The target is cytoplasmic dynein light chain 1.

Target sequence: MVDRKAVIKNADMSDDMQQDAIDCATQALEKYNIEKDIAAYIKKEFDKKYNPTWHCIVGRNFGSYVTHETKHFIYFYLGQVAILLFKSG

Starting nanobody, numbered sequentially along the chain: QVQLVESGGGLVQPGRSLRLSCAASGYISKYKSYAWYRQAPGKQRELVASITSRGTTKYADSVKGRFTISRDNGKNTVYLQMNSLKPEDTAVYYCNVRYFDYWGQGTQVTVSS

The two are predicted to dock like this:
Amino acid sequence: MVDRKAVIKNADMSDDMQQDAIDCATQALEKYNIEKDIAAYIKKEFDKKYNPTWHCIVGRNFGSYVTHETKHFIYFYLGQVAILLFKSG
Amino acid sequence: QVQLVESGGGLVQPGRSLRLSCAASGYISKYKSYAWYRQAPGKQRELVASITSRGTTKYADSVKGRFTISRDNGKNTVYLQMNSLKPEDTAVYYCNVRYFDYWGQGTQVTVSS
């Protein structure tokens, strides 16, 4: 059981959805080692629970500039991994 | 804006059981994920068990098979059932909202002959 620290850098998202994003990312990191597979897992889970269309980027060092639906954006670190998750389209 | 109060700690002999409770109050506690941590004197606090809002549980290897985390959303309470206690389980046990800085004050568990 790995105890990763979560740090929310920026969020426009309800508290319950933020909790779910971090829990989902934890499950993804337990199942997959490759960043694109981690991102795919998170995106698919959020599409199922909160409806399409979600986008997820997972990496260590990246810039981003995105447009998102109100109340549907989170950017956080889980351990050393940065995760951007938002709904657009 | 979640408040956590642990209870149920005490002094017990090895091989016995204890049940810890964590009463959660405040906004939207049923949507939170919870964890139990423990800290023995002079050691770092360690994650013991966690439970998600959907009920998925996970355990540290040192307690797997002996400890069970559960939740009762109707009572806003999280439990840690601790069976087959060992002296190595001696610690202050803390309830935590997983990934956030919401902690209870802790409850002491001492396992000694």

All structures and effects on binding described here come from computation, not from experiment.

## Round 1: T56I

T56, in the binder's CDR2 loop, only grazes target Q27. Replacing it with isoleucine is predicted to be harmless but no help, so the starting design remains the incumbent. I56 makes the same glancing contact, which suggests that the threonine hydroxyl contributes little here.

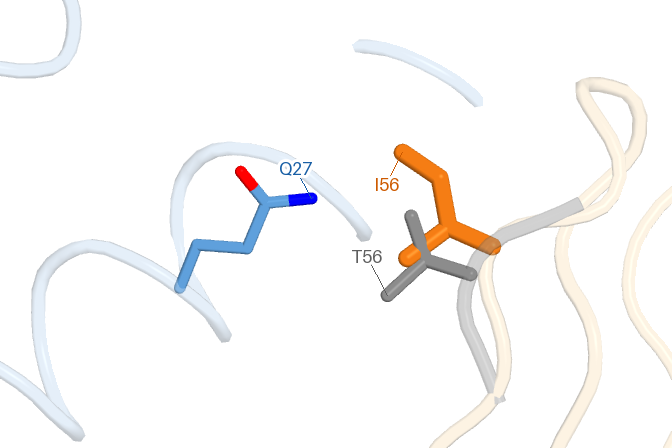
T56I beside target Q27, with the old side chain in gray, the new one in orange and the target in blue. Each close-up shows one of several predicted models, with close polar atoms joined by dashes; the discussion ignores those that don't recur across predictions.

## Round 2: Y59V

This edit shrinks a CDR2 tyrosine that brushes target M1. Predicted affinity increases, and Y59V is carried forward.

V59 still hardly meets M1, but other contacts shift. Binder K32 and R54 gain salt bridges to target D16 and E45, respectively, and binder F100 settles against target Q19. Binder T52 and R54 stop resting against target D23 and K49. The smaller side chain may act indirectly, letting the nanobody seat itself differently.

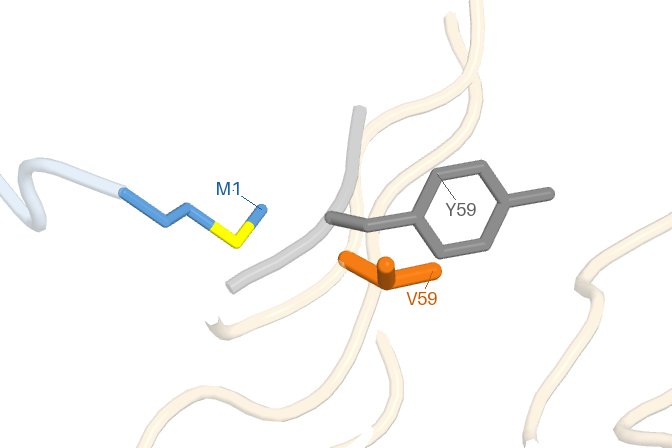
Y59V next to target M1.

## Round 3: S33N

In CDR1, S33 lies against target Q19, makes a backbone hydrogen bond with it, and also hydrogen bonds to target D23. The asparagine variant scores far below the incumbent and is dropped. It cannot be placed reliably on the target. Asparagine can form hydrogen bonds too, so its extra bulk is the likelier problem.

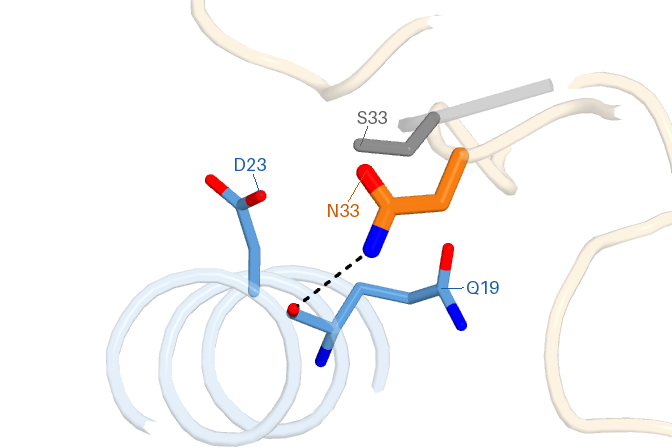
S33N with target Q19 and D23.

## Round 4: V97T and R98K

Two CDR3 residues change together: V97, which skims target Q19, and R98, which forms a backbone hydrogen bond with it. The pair is expected to reduce affinity sharply, and neither edit is kept. No dependable binding arrangement emerges. Threonine adds polarity and lysine lacks arginine's broad guanidinium group, and either change might unsettle the loop.

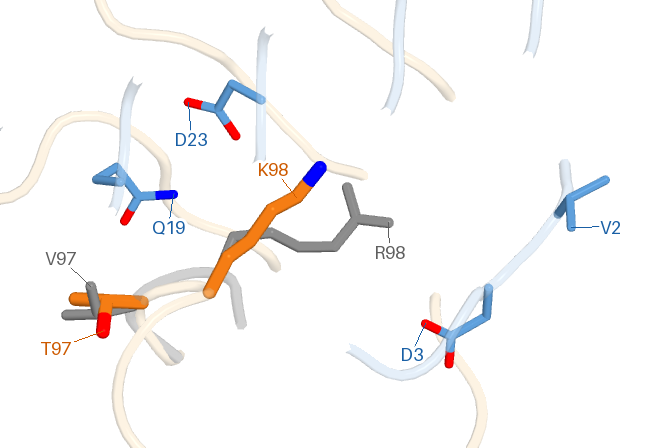
V97T and R98K near target V2, D3, Q19 and D23.

## Round 5: K32S

Binder K32 forms a salt bridge from CDR1 to target D16. With serine in its place, the design is predicted to bind much more weakly, so lysine stays. The variant's position on the target is uncertain, but a short, neutral side chain presumably lacks both the reach and the charge for this acidic patch.

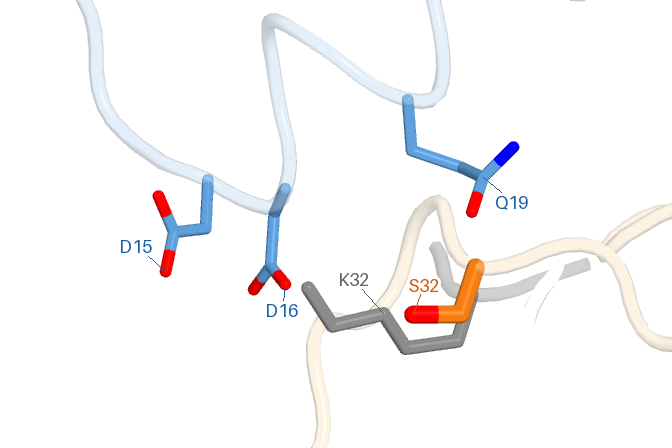
K32S alongside target D15, D16 and Q19.

## Round 6: T56I and Y99F

T56I returns at the marginal contact with target Q27, now joined by an edit to Y99 in CDR3. That tyrosine rests on target A6 and I22 and hydrogen bonds to T26. The combination scores above the incumbent, and both edits are adopted.

I56 still just grazes Q27, while F99 keeps the A6 and I22 contacts without the hydrogen bond. Since T56I alone makes little difference in round 1, Y99F is the likelier contributor, although the background has changed. A plain aromatic ring may better suit this mostly nonpolar surface.

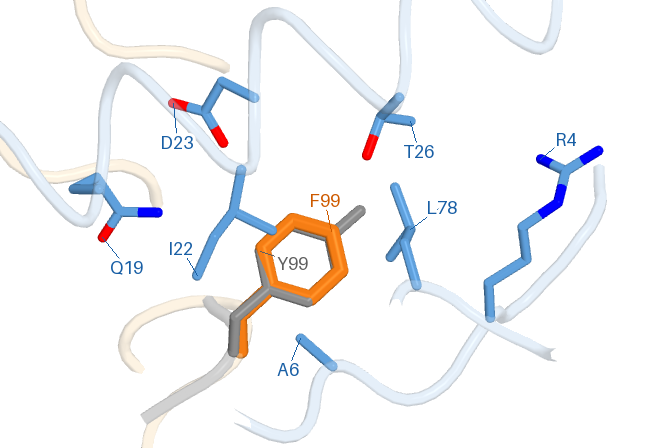
Y99F among target residues including A6, I22, T26 and L78.

## Round 7: S33D

Aspartate replaces the binder serine that hydrogen bonds with target Q19 and D23. The edit is predicted to be very harmful, and S33 is retained. There is no trustworthy model of the complex, but a larger, negatively charged group would plausibly both crowd the site and repel D23.

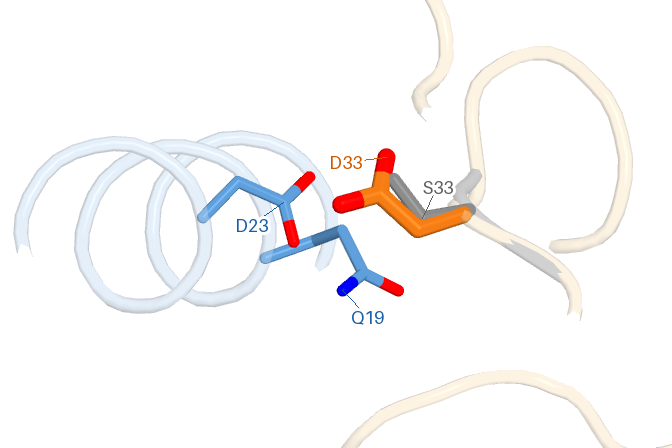
S33D beside target Q19 and D23.

## Round 8: F99Y and F100L

Binder F99, against target A6 and I22, regains its hydroxyl, while binder F100, against target I8 and Q19, becomes leucine. Predicted affinity decreases steeply, and both phenylalanines stay.

Y99 contacts target A6, Q19 and I22 and hydrogen bonds to D23. L100 loses the ring's contacts and merely brushes target D15, and binder Y37 no longer leans on target D3. Leaving I8 uncovered could be costly, but the two edits' effects cannot be separated.

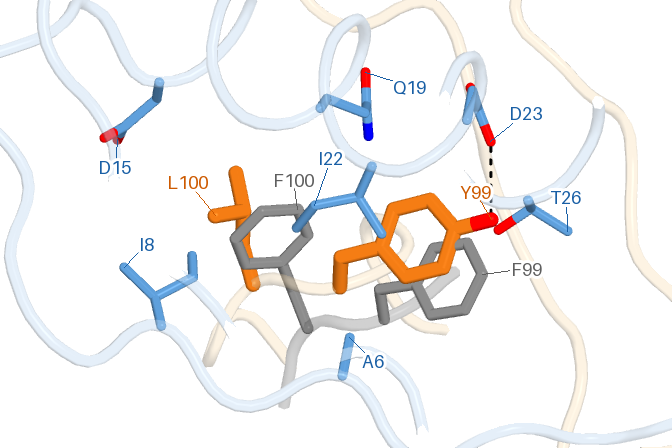
F99Y and F100L with target residues including A6, I8, D15, Q19, I22 and D23.

## Round 9: K32R

The binder lysine paired with target D16 becomes arginine. This is expected to enhance affinity, and the variant becomes the incumbent. R32 forms a salt bridge with target D15 instead and hydrogen bonds to Q19, while binder F100 gains contact with target I22. The guanidinium group probably helps by keeping the positive charge while offering more hydrogen bond donors.

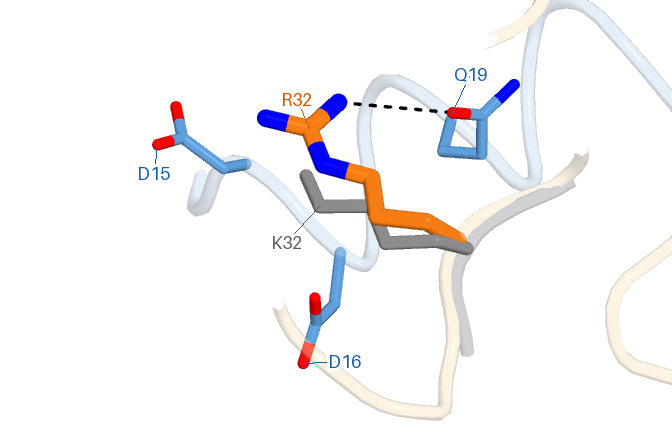
K32R near target D15, D16 and Q19.

## Round 10: F99H

In the incumbent, binder F99 nestles against target A6, I22, T26 and L78. Histidine here scores far below phenylalanine and is set aside.

H99 keeps those neighbors and adds hydrogen bonds to target T26 and the backbone of R4, and binder T52 regains contact with target D23. The contacts alone do not explain the result. One possibility is that stripping water from a polar ring costs more than the new bonds repay.

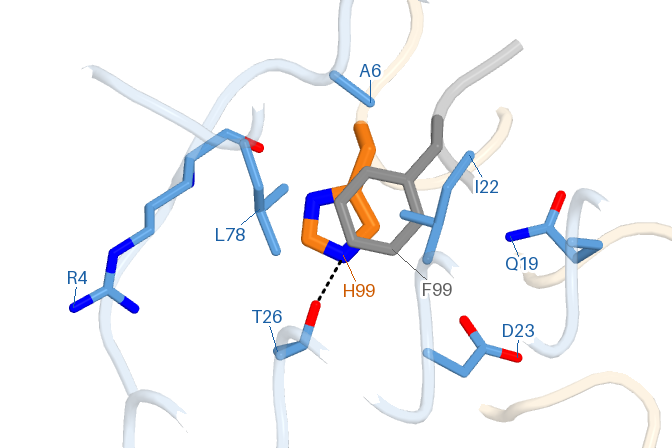
F99H amid target residues including R4, A6, I22, T26 and L78.

## Round 11: V59Y and F100Y

Tyrosine replaces both binder V59, which hardly reaches target M1, and binder F100, which covers target I8, Q19 and I22. The result is predicted to bind far more weakly, leaving the incumbent in place. No clear placement is found. Undoing round 2 may contribute, as may a hydroxyl near nonpolar target residues, but neither edit can be singled out.

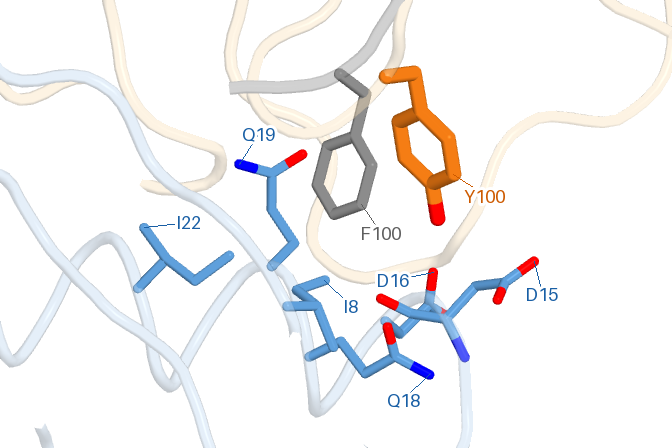
F100Y with target residues including I8, Q19 and I22.

## Round 12: I56R

Binder I56, in faint contact with target Q27, becomes arginine. Predicted affinity decreases greatly, so isoleucine stays. R56 makes fuller contact with Q27, but binder R54 loses its salt bridge to target E45. Given that threonine and isoleucine are both tolerated, a long, positive side chain may be disturbing the neighboring part of CDR2.

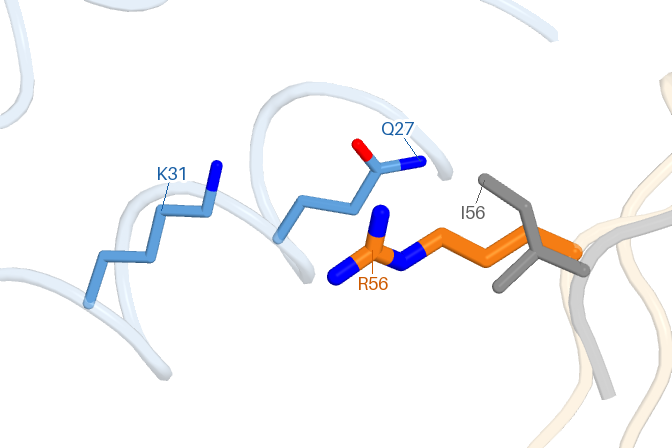
I56R beside target Q27 and K31.

## Round 13: S29N

S29 in CDR1 hydrogen bonds to target D16 in the incumbent. Changing it to asparagine is predicted to be strongly harmful, and the edit is discarded. N29 also hydrogen bonds to D16, so the contacts offer no explanation.

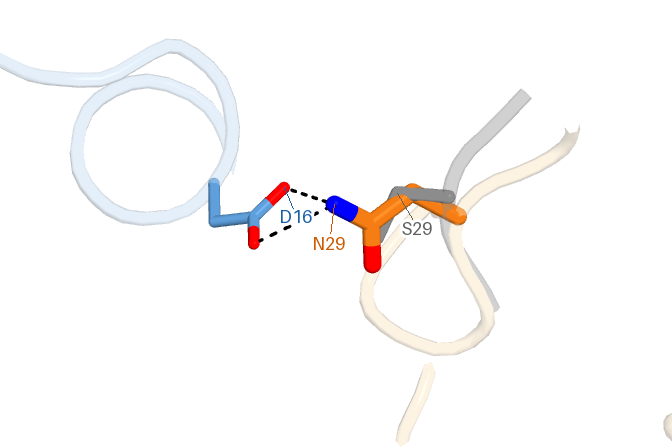
S29N next to target D16.

## Round 14: R32Y

Tyrosine takes the place of binder R32, which has a salt bridge to target D15 and a hydrogen bond to Q19. The variant scores far below the incumbent and is not kept. How it would sit on the target is unclear. Taken with K32S, this suggests that the position needs positive charge and that bulk is no substitute.

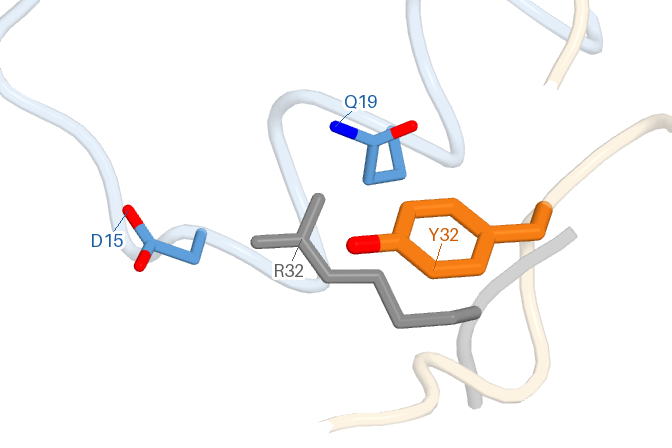
R32Y with target D15 and Q19.

## Round 15: V97P

V97, at the start of the binder's CDR3, makes only slight contact with target Q19. Proline is expected to reduce affinity severely, so valine remains. The variant has no reliable bound structure. Proline restricts the backbone and removes its amide hydrogen, which could misplace the interface residues that follow.

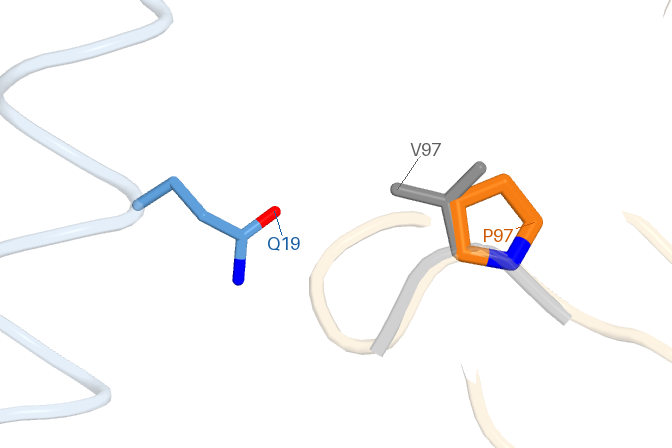
V97P near target Q19.

## Round 16: S50D

This edit puts aspartate at S50, a CDR2 residue that lightly brushes target M1. It is predicted to be helpful and joins the incumbent. D50 itself still scarcely meets M1, but binder A60 now rests against that methionine. The benefit may come from a small adjustment around the target's N terminus, since no new salt bridge appears.

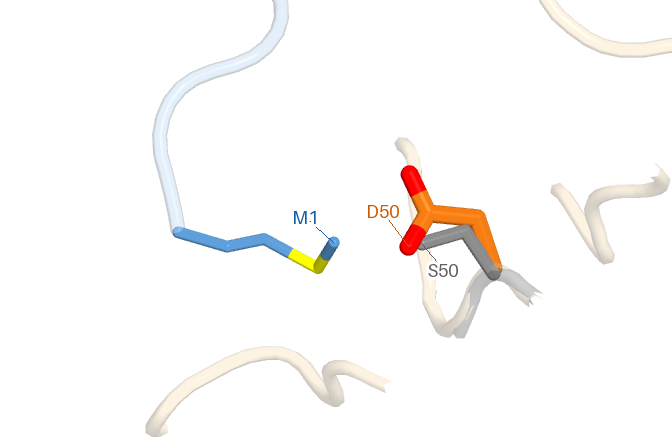
S50D beside target M1.

## Round 17: S33Y

Binder S33, still engaging target Q19 and D23, becomes tyrosine. The design is predicted to bind much more weakly, and serine is kept. No convincing complex is obtained. As with asparagine and aspartate, the simplest inference is that a larger side chain has too little room against the target helix.

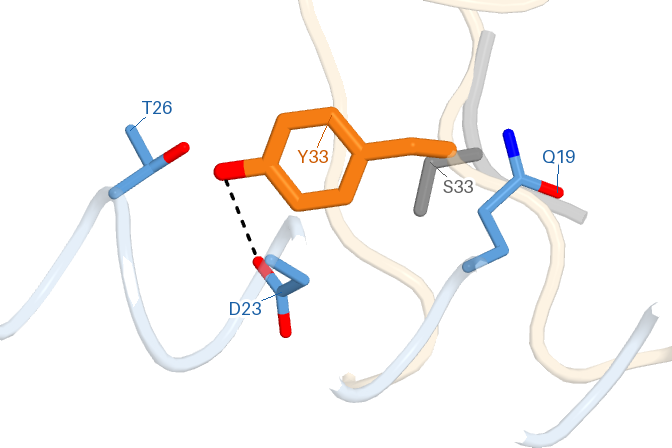
S33Y with target Q19, D23 and T26.

## Round 18: R32K and R54L

In the current incumbent, binder R32 only skims target D15 and Q19. Binder R54 forms salt bridges with target D20 and E45, close to the like charge of K49. With lysine at 32 and leucine at 54, predicted affinity decreases, and both arginines stay.

Binder K32 forms a salt bridge with target D16, to which binder S29 regains a hydrogen bond. L54 finds no lasting partner, and binder F99 loses contact with target T26. Losing the R54 salt bridges probably outweighs any relief from repulsion, though reversing round 9 may also matter.

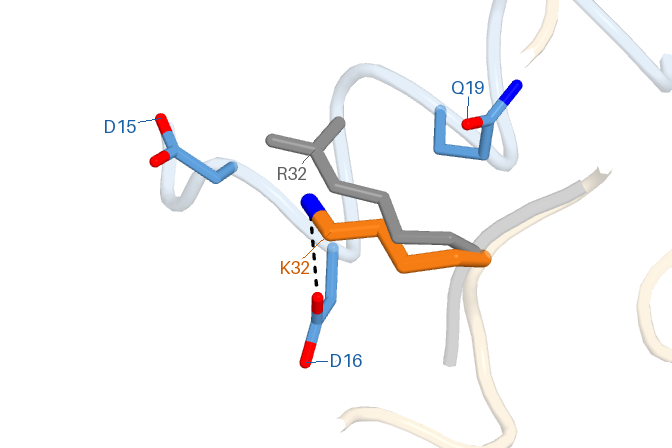
R32K near target D15, D16 and Q19.

## Round 19: S33L and I56T

Leucine replaces binder S33 at target Q19 and D23, while binder I56, on the fringe of target Q27, reverts to threonine. Together they score far below the incumbent, and neither is adopted. The binding geometry is unresolved. Earlier rounds make S33L the stronger suspect, although it is not tested alone.

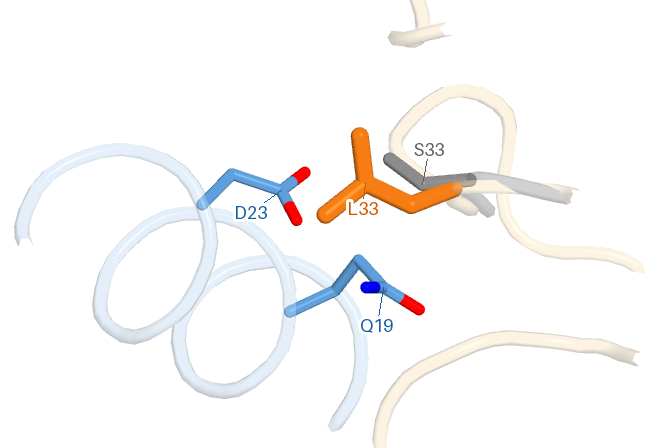
S33L beside target Q19 and D23.

## The final design and what the target favors

The best design is the incumbent from round 16, carrying K32R, S50D, T56I, Y59V and Y99F. It is predicted to bind far more tightly than the starting nanobody, and its interface is modelled with confidence.

Final sequence: QVQLVESGGGLVQPGRSLRLSCAASGYISKYRSYAWYRQAPGKQRELVADITSRGITKVADSVKGRFTISRDNGKNTVYLQMNSLKPEDTAVYYCNVRFFDYWGQGTQVTVSS

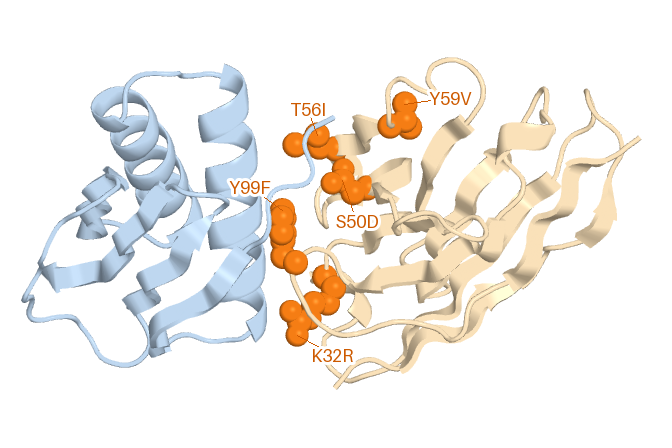
The final complex, with the target in pale blue, the binder in pale orange and side chains that differ from the start as orange spheres.

The predictions favor nonpolar aromatic rings in CDR3, with F99 over target A6, I22, T26 and L78, and F100 over target I8, Q19 and I22. Beside them, they favor a small serine at binder position 33, hydrogen bonding with target Q19 and D23.

Around this center, the modelled interface matches acidic target residues with positive binder side chains: R54 with D20 and E45, K58 with E30, and R98 with D3. Binder position 32, near target D15 and D16, also favors positive charge, preferably arginine, although its salt bridge does not persist in every model. Binder I28 and Y31 lie against the same acidic pair, while framework residues Y37, L47 and A60 hold the target's N-terminal segment at M1 and D3. Binder D50 and V59 are favored despite little direct contact.

The predictions argue against enlarging binder S33, neutralizing position 32, or introducing asparagine at 29, arginine at 56, proline at 97 or histidine at 99. Replacing R54, R98 or F100 also looks risky, though that evidence comes only from paired edits. On the target's nonpolar patch, they favor keeping hydrophobic rings over adding hydrogen bonds.